# Fitting an antibody to a FaeA-like protein

A glutamate sat at the end of a helix in the FaeA-like protein from Erwiniaceae, surrounded by the heavy-chain loops of an antibody Fv.

Target sequence: MRDNCIKNAKRKISVDKVIRAINEFFEESGSNNASSISASTRDIANRSELSIYNARHILIKLEQEGVITSFKKENSKSLYWNKTGAFKG

Starting Fv: VH: QVQLVQSGAEVKKPGSSVKVSCKASGYTLDSLNASWVRQAPGQGLEYLGIIFTLLERTNYNEKFKGRVTITADKSTSTAYMELSSLRSEDTAVYYCAREIVKRGEGEGAMGVWGQGTMVTVSS VL: DVVMTQSPLSLPVTLGQPASISCRSSQSLLHSNGKTYLYWFQQRPGQSPRRLIYEVSNRDSGVPDRFSGSGSGTDFTLKISRVEAEDVGVYYCMQELNATYTFGQGTKLEIK

Predicted complex (target, then binder):
Amino acid sequence: MRDNCIKNAKRKISVDKVIRAINEFFEESGSNNASSISASTRDIANRSELSIYNARHILIKLEQEGVITSFKKENSKSLYWNKTGAFKG
Amino acid sequence: QVQLVQSGAEVKKPGSSVKVSCKASGYTLDSLNASWVRQAPGQGLEYLGIIFTLLERTNYNEKFKGRVTITADKSTSTAYMELSSLRSEDTAVYYCAREIVKRGEGEGAMGVWGQGTMVTVSS
Amino acid sequence: DVVMTQSPLSLPVTLGQPASISCRSSQSLLHSNGKTYLYWFQQRPGQSPRRLIYEVSNRDSGVPDRFSGSGSGTDFTLKISRVEAEDVGVYYCMQELNATYTFGQGTKLEIK
């Protein structure tokens, strides 16, 4: 078995953790009328039980696939994330 | 500029399978997201499914679930769609389409289309 | 399933005159992120579909400004301000919610 197969399996598990964290965040934040619907990288990292670095890496890849999008809030260095129409949990 | 080049026309017998390829060339994004759409003669467009290559996930139109398999090869920037248990009703032009996603642009779905692959199913 | 319904299905138009195509969805296409995932495609005779409009009203690069999209919620419109001969073809709306794409039936635009 090649090292790439093992590495891909571990990446898939981490991607699944991030997707579940995204779904949980937005379900718990379900008041769409009154507040911003966005999650920081820290929110996702904490819920996925991944380091902020590992979570950020995965979030960037998900954005490259068009399933989430990023932006900065005014006066914040943190990236915030939202689902796109292509996201399917 | 991205171009999607599909494999050539195919003539198939009922009960067989067909596998159509779709290769991205030119300036490309890192993503291999590929949607598949078909069009029977004189008919409208019908979505078959999509692959998200980095997520290693697929989503299929329920009508075709069990008969359609979409795969991708990241190393060649090529997506594949296989349709099994072919019937005469599957005679159609099969298109691939993909989202070209650049960070911060939000271009959306099916921005680039292949030339289409005619699949004829006849007994 | 989100059902997309176009009208008219056949649209004969005199050259130089405006054309308007309606698209209705069975449910709102407004996403919780504030964007509306409604697209318009053109298919000229014998060609692959080509995207014209993304996210209701944004023209793709190379699409003439005589094409415009509008609408919200469940009701959308594609307009061509002055129809040209090259505009002959079939026009489709499409929705993209949860990566489950649905096309309208198509509107065939012909020159009278």

That residue was Glu65, with numbering sequential along each chain rather than by an antibody scheme. The light chain lay along the target's loop around Gly85. Each candidate was compared with the reference, the best design so far. All structures and binding effects here were computed, not measured, and may be mistaken.

## 1. Heavy-chain Ser31 and Arg103

Alanine in place of heavy-chain Ser31, with lysine in place of Arg103, left predicted stability about the same. Alanine rested against target Glu65, which serine had only grazed, while lysine lost arginine's salt bridge to target Glu63. Neither substitution was kept.

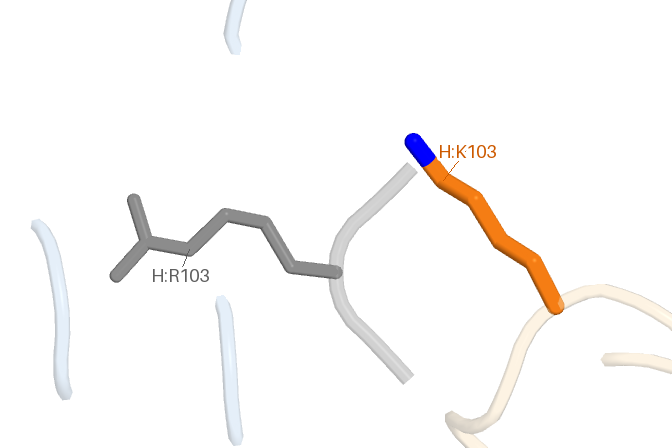
Lysine in place of heavy-chain Arg103, with the old binder overlaid on the new pose; close-ups show old side chains gray, new ones orange and target residues blue, though none is near enough here. In every panel, a dashed line is a polar contact in that particular model; some don't hold up in repeat predictions, and the text doesn't count them.

## 2. Heavy-chain Leu55

Asparagine in place of heavy-chain Leu55 was predicted to destabilize the complex greatly. Leucine had nestled against target Ile19, Leu62 and Val67, a greasy patch that probably suited a polar amide poorly. The candidate could not be placed reliably.

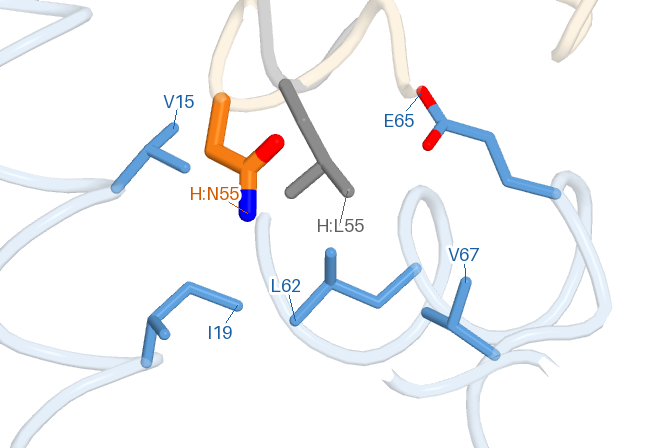
Asparagine in place of heavy-chain Leu55, with target Ile19, Leu62 and Val67.

## 3. Light-chain His31

Tyrosine in place of light-chain His31 was computed to be unfavorable. Histidine had touched target Lys83 and Thr84, hydrogen-bonding to the latter's backbone. A larger ring may not fit that arrangement, though the new pose was uncertain.

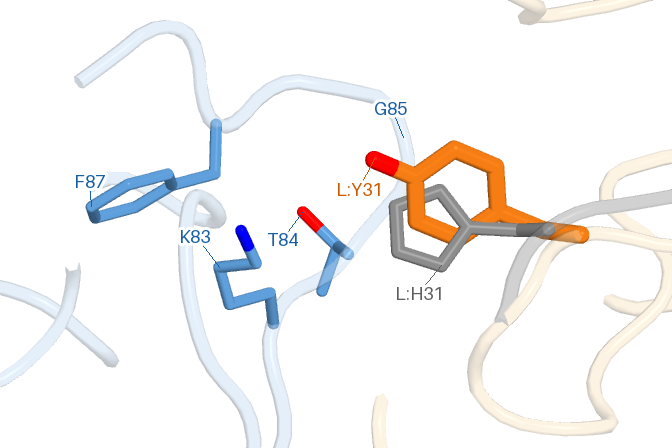
Tyrosine in place of light-chain His31, with target Lys83 and Thr84.

## 4. Heavy-chain Glu99

Phenylalanine in place of heavy-chain Glu99 was predicted to stabilize the complex, and this candidate became the reference. Glutamate had skimmed target Glu65 and Gly66, whereas the ring settled against Gly66 and Ala86. Covering these small residues, and removing a negative charge near Glu65, plausibly helped.

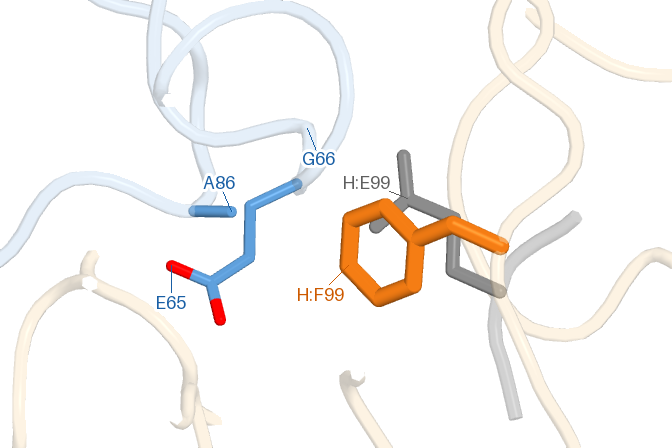
Phenylalanine in place of heavy-chain Glu99, with target Glu65, Gly66 and Ala86.

## 5. Light-chain Ala99

Glycine in place of light-chain Ala99 was computed to be favorable and was carried forward. Alanine had touched target Ala86 and shared a backbone hydrogen bond with Gly85. Glycine bonded to the backbones of both Gly85 and Phe87, perhaps because its flexibility let the loops align.

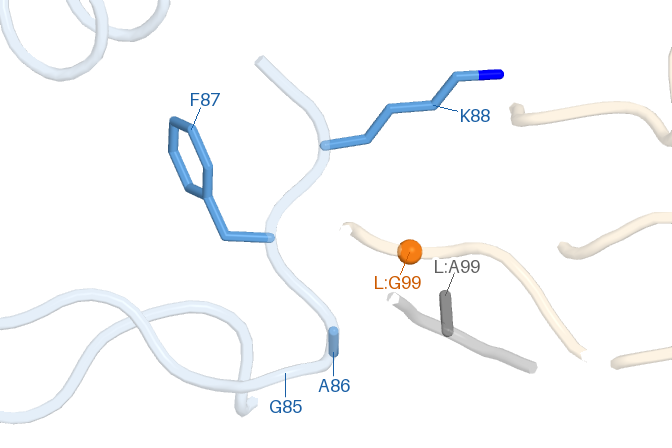
Glycine in place of light-chain Ala99, with target Gly85, Ala86 and Phe87.

## 6. Light-chain Tyr37

With leucine in place of light-chain Tyr37, the complex was predicted to be much less stable. The ring had covered target Thr84 and Gly85. Leucine scarcely reached Gly85 and the pose shifted, suggesting that tyrosine had helped seat this loop.

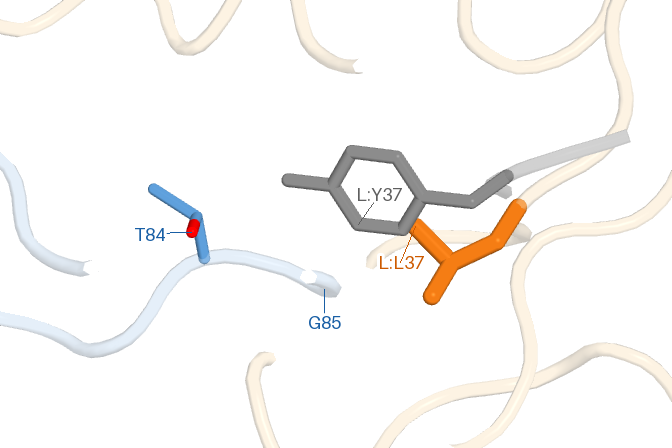
Leucine in place of light-chain Tyr37, with target Thr84 and Gly85.

## 7. Heavy-chain Asn33

Threonine in place of heavy-chain Asn33 was computed to be unfavorable. Asparagine had no lasting target contact in the reference, while threonine hydrogen-bonded to the backbone of target Glu65. That gain does not explain the result, although rearranged packing at heavy-chain Leu54 and Leu55 might.

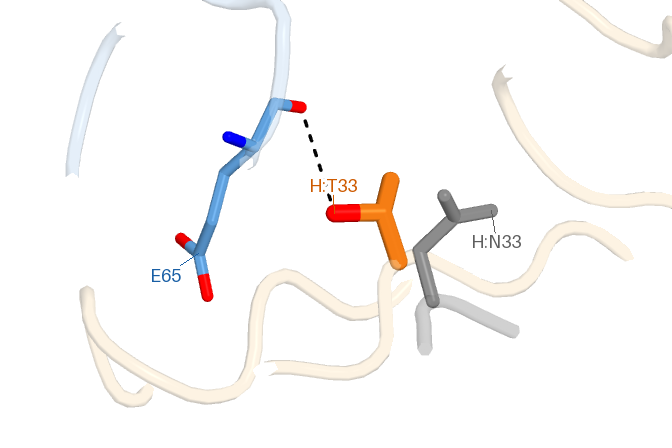
Threonine in place of heavy-chain Asn33, with target Glu65.

## 8. Light-chain Tyr37

Phenylalanine in place of light-chain Tyr37 was predicted to destabilize the complex severely. Both rings lay against target Thr84 and Gly85, so those contacts leave the loss unexplained. Since leucine also lacks tyrosine's hydroxyl, that group probably mattered.

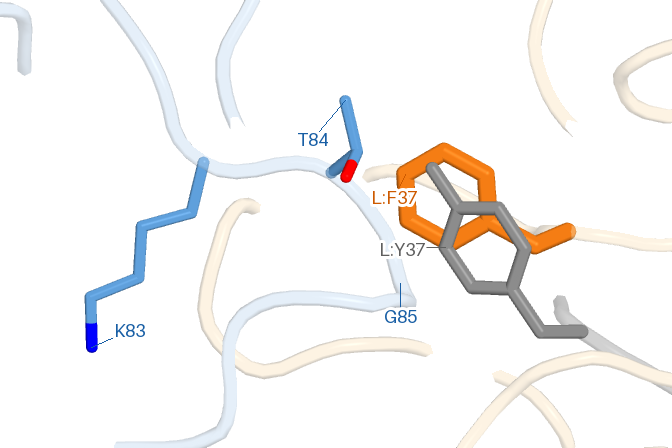
Phenylalanine in place of light-chain Tyr37, with target Lys83, Thr84 and Gly85.

## 9. Heavy-chain Arg57 and light-chain Gly99

Together, methionine in place of heavy-chain Arg57 and threonine in place of light-chain Gly99 were computed to be highly unfavorable. No trustworthy pose emerged. Methionine cannot form arginine's salt bridge to target Glu65, and threonine may have crowded the backbone pairing with target Gly85 and Phe87. Either could be responsible.

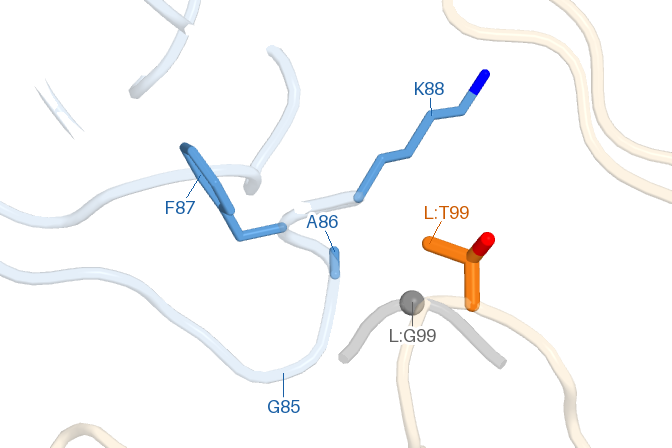
Threonine in place of light-chain Gly99, with target Gly85 through Lys88.

## 10. Heavy-chain Thr53 and Leu55

Arginine in place of heavy-chain Thr53, plus proline in place of Leu55, brought a large predicted destabilization. Threonine had only brushed target Glu65, but leucine had bonded to it through the backbone and contacted target Val15, Lys61 and Leu62. Proline's missing backbone NH is one suspect and arginine's bulk another, but the pose was unresolved.

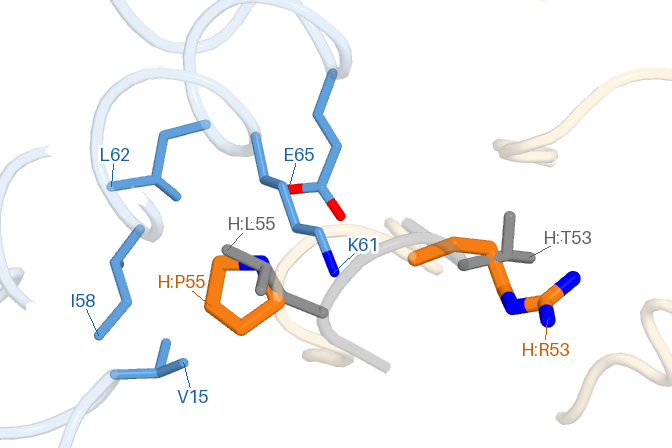
Proline and arginine in place of heavy-chain Leu55 and Thr53, overlaid on the earlier pose, with target Val15, Leu62 and Glu65.

## 11. Heavy-chain Phe52

Asparagine in place of heavy-chain Phe52 was computed to be strongly unfavorable. The ring had leaned on target Glu65 and Val67, and a small amide presumably could not replace that surface. This candidate had no dependable pose.

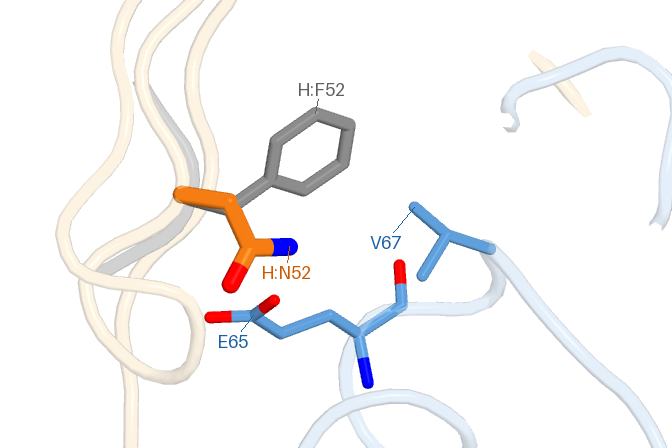
Asparagine in place of heavy-chain Phe52, overlaid on the earlier pose, with target Glu65 and Val67.

## 12. Light-chain Ser32 and Tyr37

Lysine in place of light-chain Ser32 and leucine in place of Tyr37 were predicted to destabilize the complex sharply. Serine had made no persistent contact, and lysine merely grazed target Ser35. Leucine again gave up most of the packing against target Thr84 and Gly85, and the pose moved, echoing candidate 6.

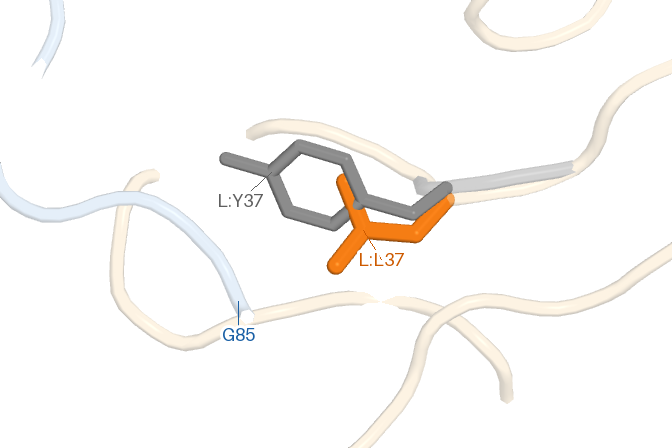
Leucine in place of light-chain Tyr37, with target Gly85 and the old binder overlaid on the new pose.

## 13. Light-chain Asn98

For proline in place of light-chain Asn98, the computed effect was very unfavorable. A backbone hydrogen bond with target Gly85 gave way to contact with Lys88. Proline's rigid ring may have distorted the light-chain loop.

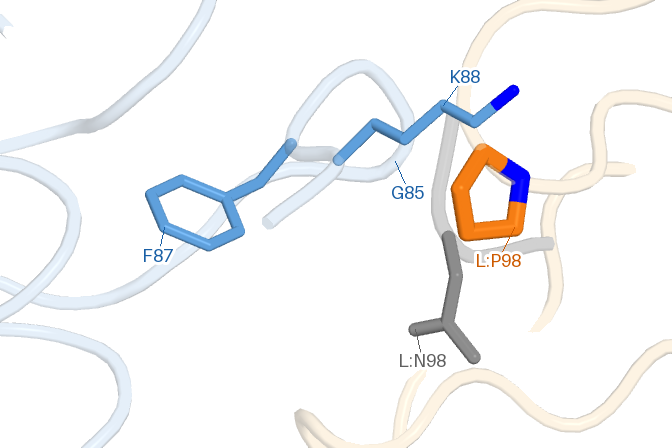
Proline in place of light-chain Asn98, with target Gly85, Phe87 and Lys88.

## 14. Heavy-chain Leu32 and Gly106

Tyrosines in place of heavy-chain Leu32 and Gly106 were predicted to stabilize the complex, and both joined the reference. Neither old residue had steadily engaged the target. Tyr32 now met target Gln64 and Glu65, while Tyr106 covered target Gly66, Thr84 and Ala86. Together they apparently outweighed losing the heavy-chain Arg103 salt bridge and the light-chain Asn98 backbone bond.

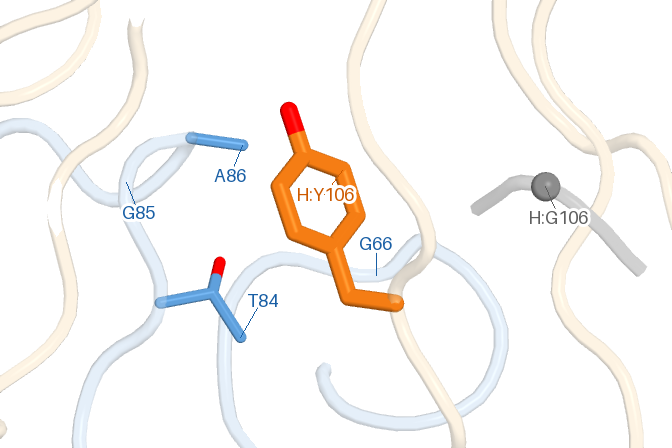
Tyrosine in place of heavy-chain Gly106, with target Gly66, Thr84 and Ala86 and the old binder overlaid on the new pose.

## 15. Heavy-chain Tyr32 and Arg57

Leucine in place of heavy-chain Tyr32, with lysine in place of Arg57, was computed to be unfavorable. Leucine lost most of the ring's contact with target Gln64 and Glu65. Lysine kept the positive charge but not the salt bridge to Glu65 or the packing against target Val15. The two effects could not be separated.

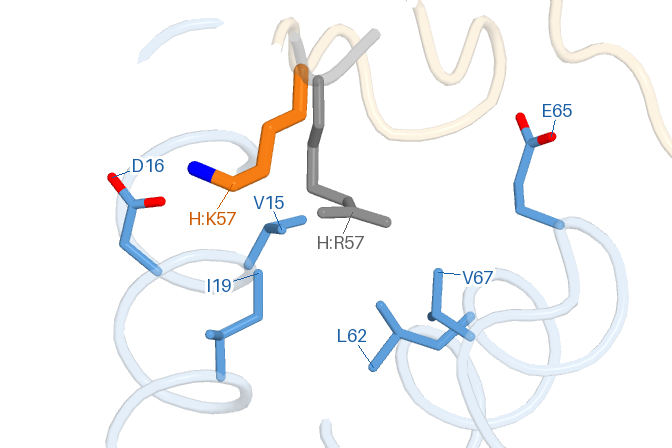
Lysine in place of heavy-chain Arg57, with target Val15, Asp16, Ile19 and Glu65.

## What this target wants from a binder

Candidate 14 was the best overall, with a confidently modelled interface and far better predicted binding than the start. It carried heavy-chain Tyr32, Phe99 and Tyr106, and light-chain Gly99.

Final Fv: VH: QVQLVQSGAEVKKPGSSVKVSCKASGYTLDSYNASWVRQAPGQGLEYLGIIFTLLERTNYNEKFKGRVTITADKSTSTAYMELSSLRSEDTAVYYCARFIVKRGEYEGAMGVWGQGTMVTVSS VL: DVVMTQSPLSLPVTLGQPASISCRSSQSLLHSNGKTYLYWFQQRPGQSPRRLIYEVSNRDSGVPDRFSGSGSGTDFTLKISRVEAEDVGVYYCMQELNGTYTFGQGTKLEIK

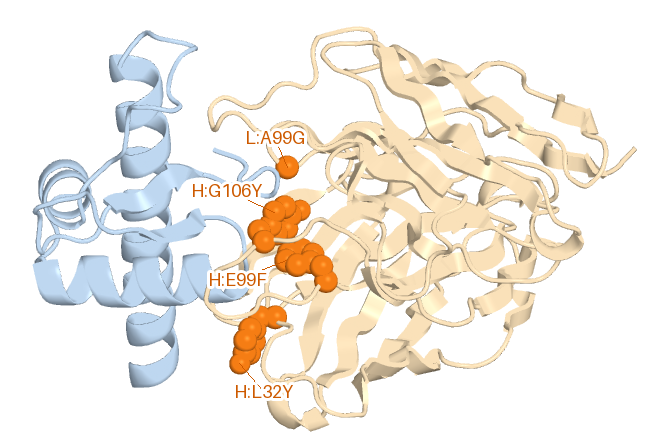
The final complex, with the target pale blue, the binder pale orange and side chains that differ from the start as orange spheres.

Around the target's Glu65 helix, the predictions favored hydrophobic heavy-chain Phe52 and Leu55, with the Leu54 and Leu55 backbones bonding to the glutamate and Arg57 supplying a salt bridge. They also favored aromatic rings at heavy-chain 32 and 106, introduced as a pair, and phenylalanine over glutamate at heavy-chain 99, although that ring was not among the final contacts.

Along the target's Gly85 loop, they favored light-chain His31, Tyr37 with its hydroxyl, and glycine at 99 for close backbone pairing. They argued against small polar residues at heavy-chain 52 or 55, threonine at heavy-chain 33, tyrosine at light-chain 31, and proline at light-chain 98.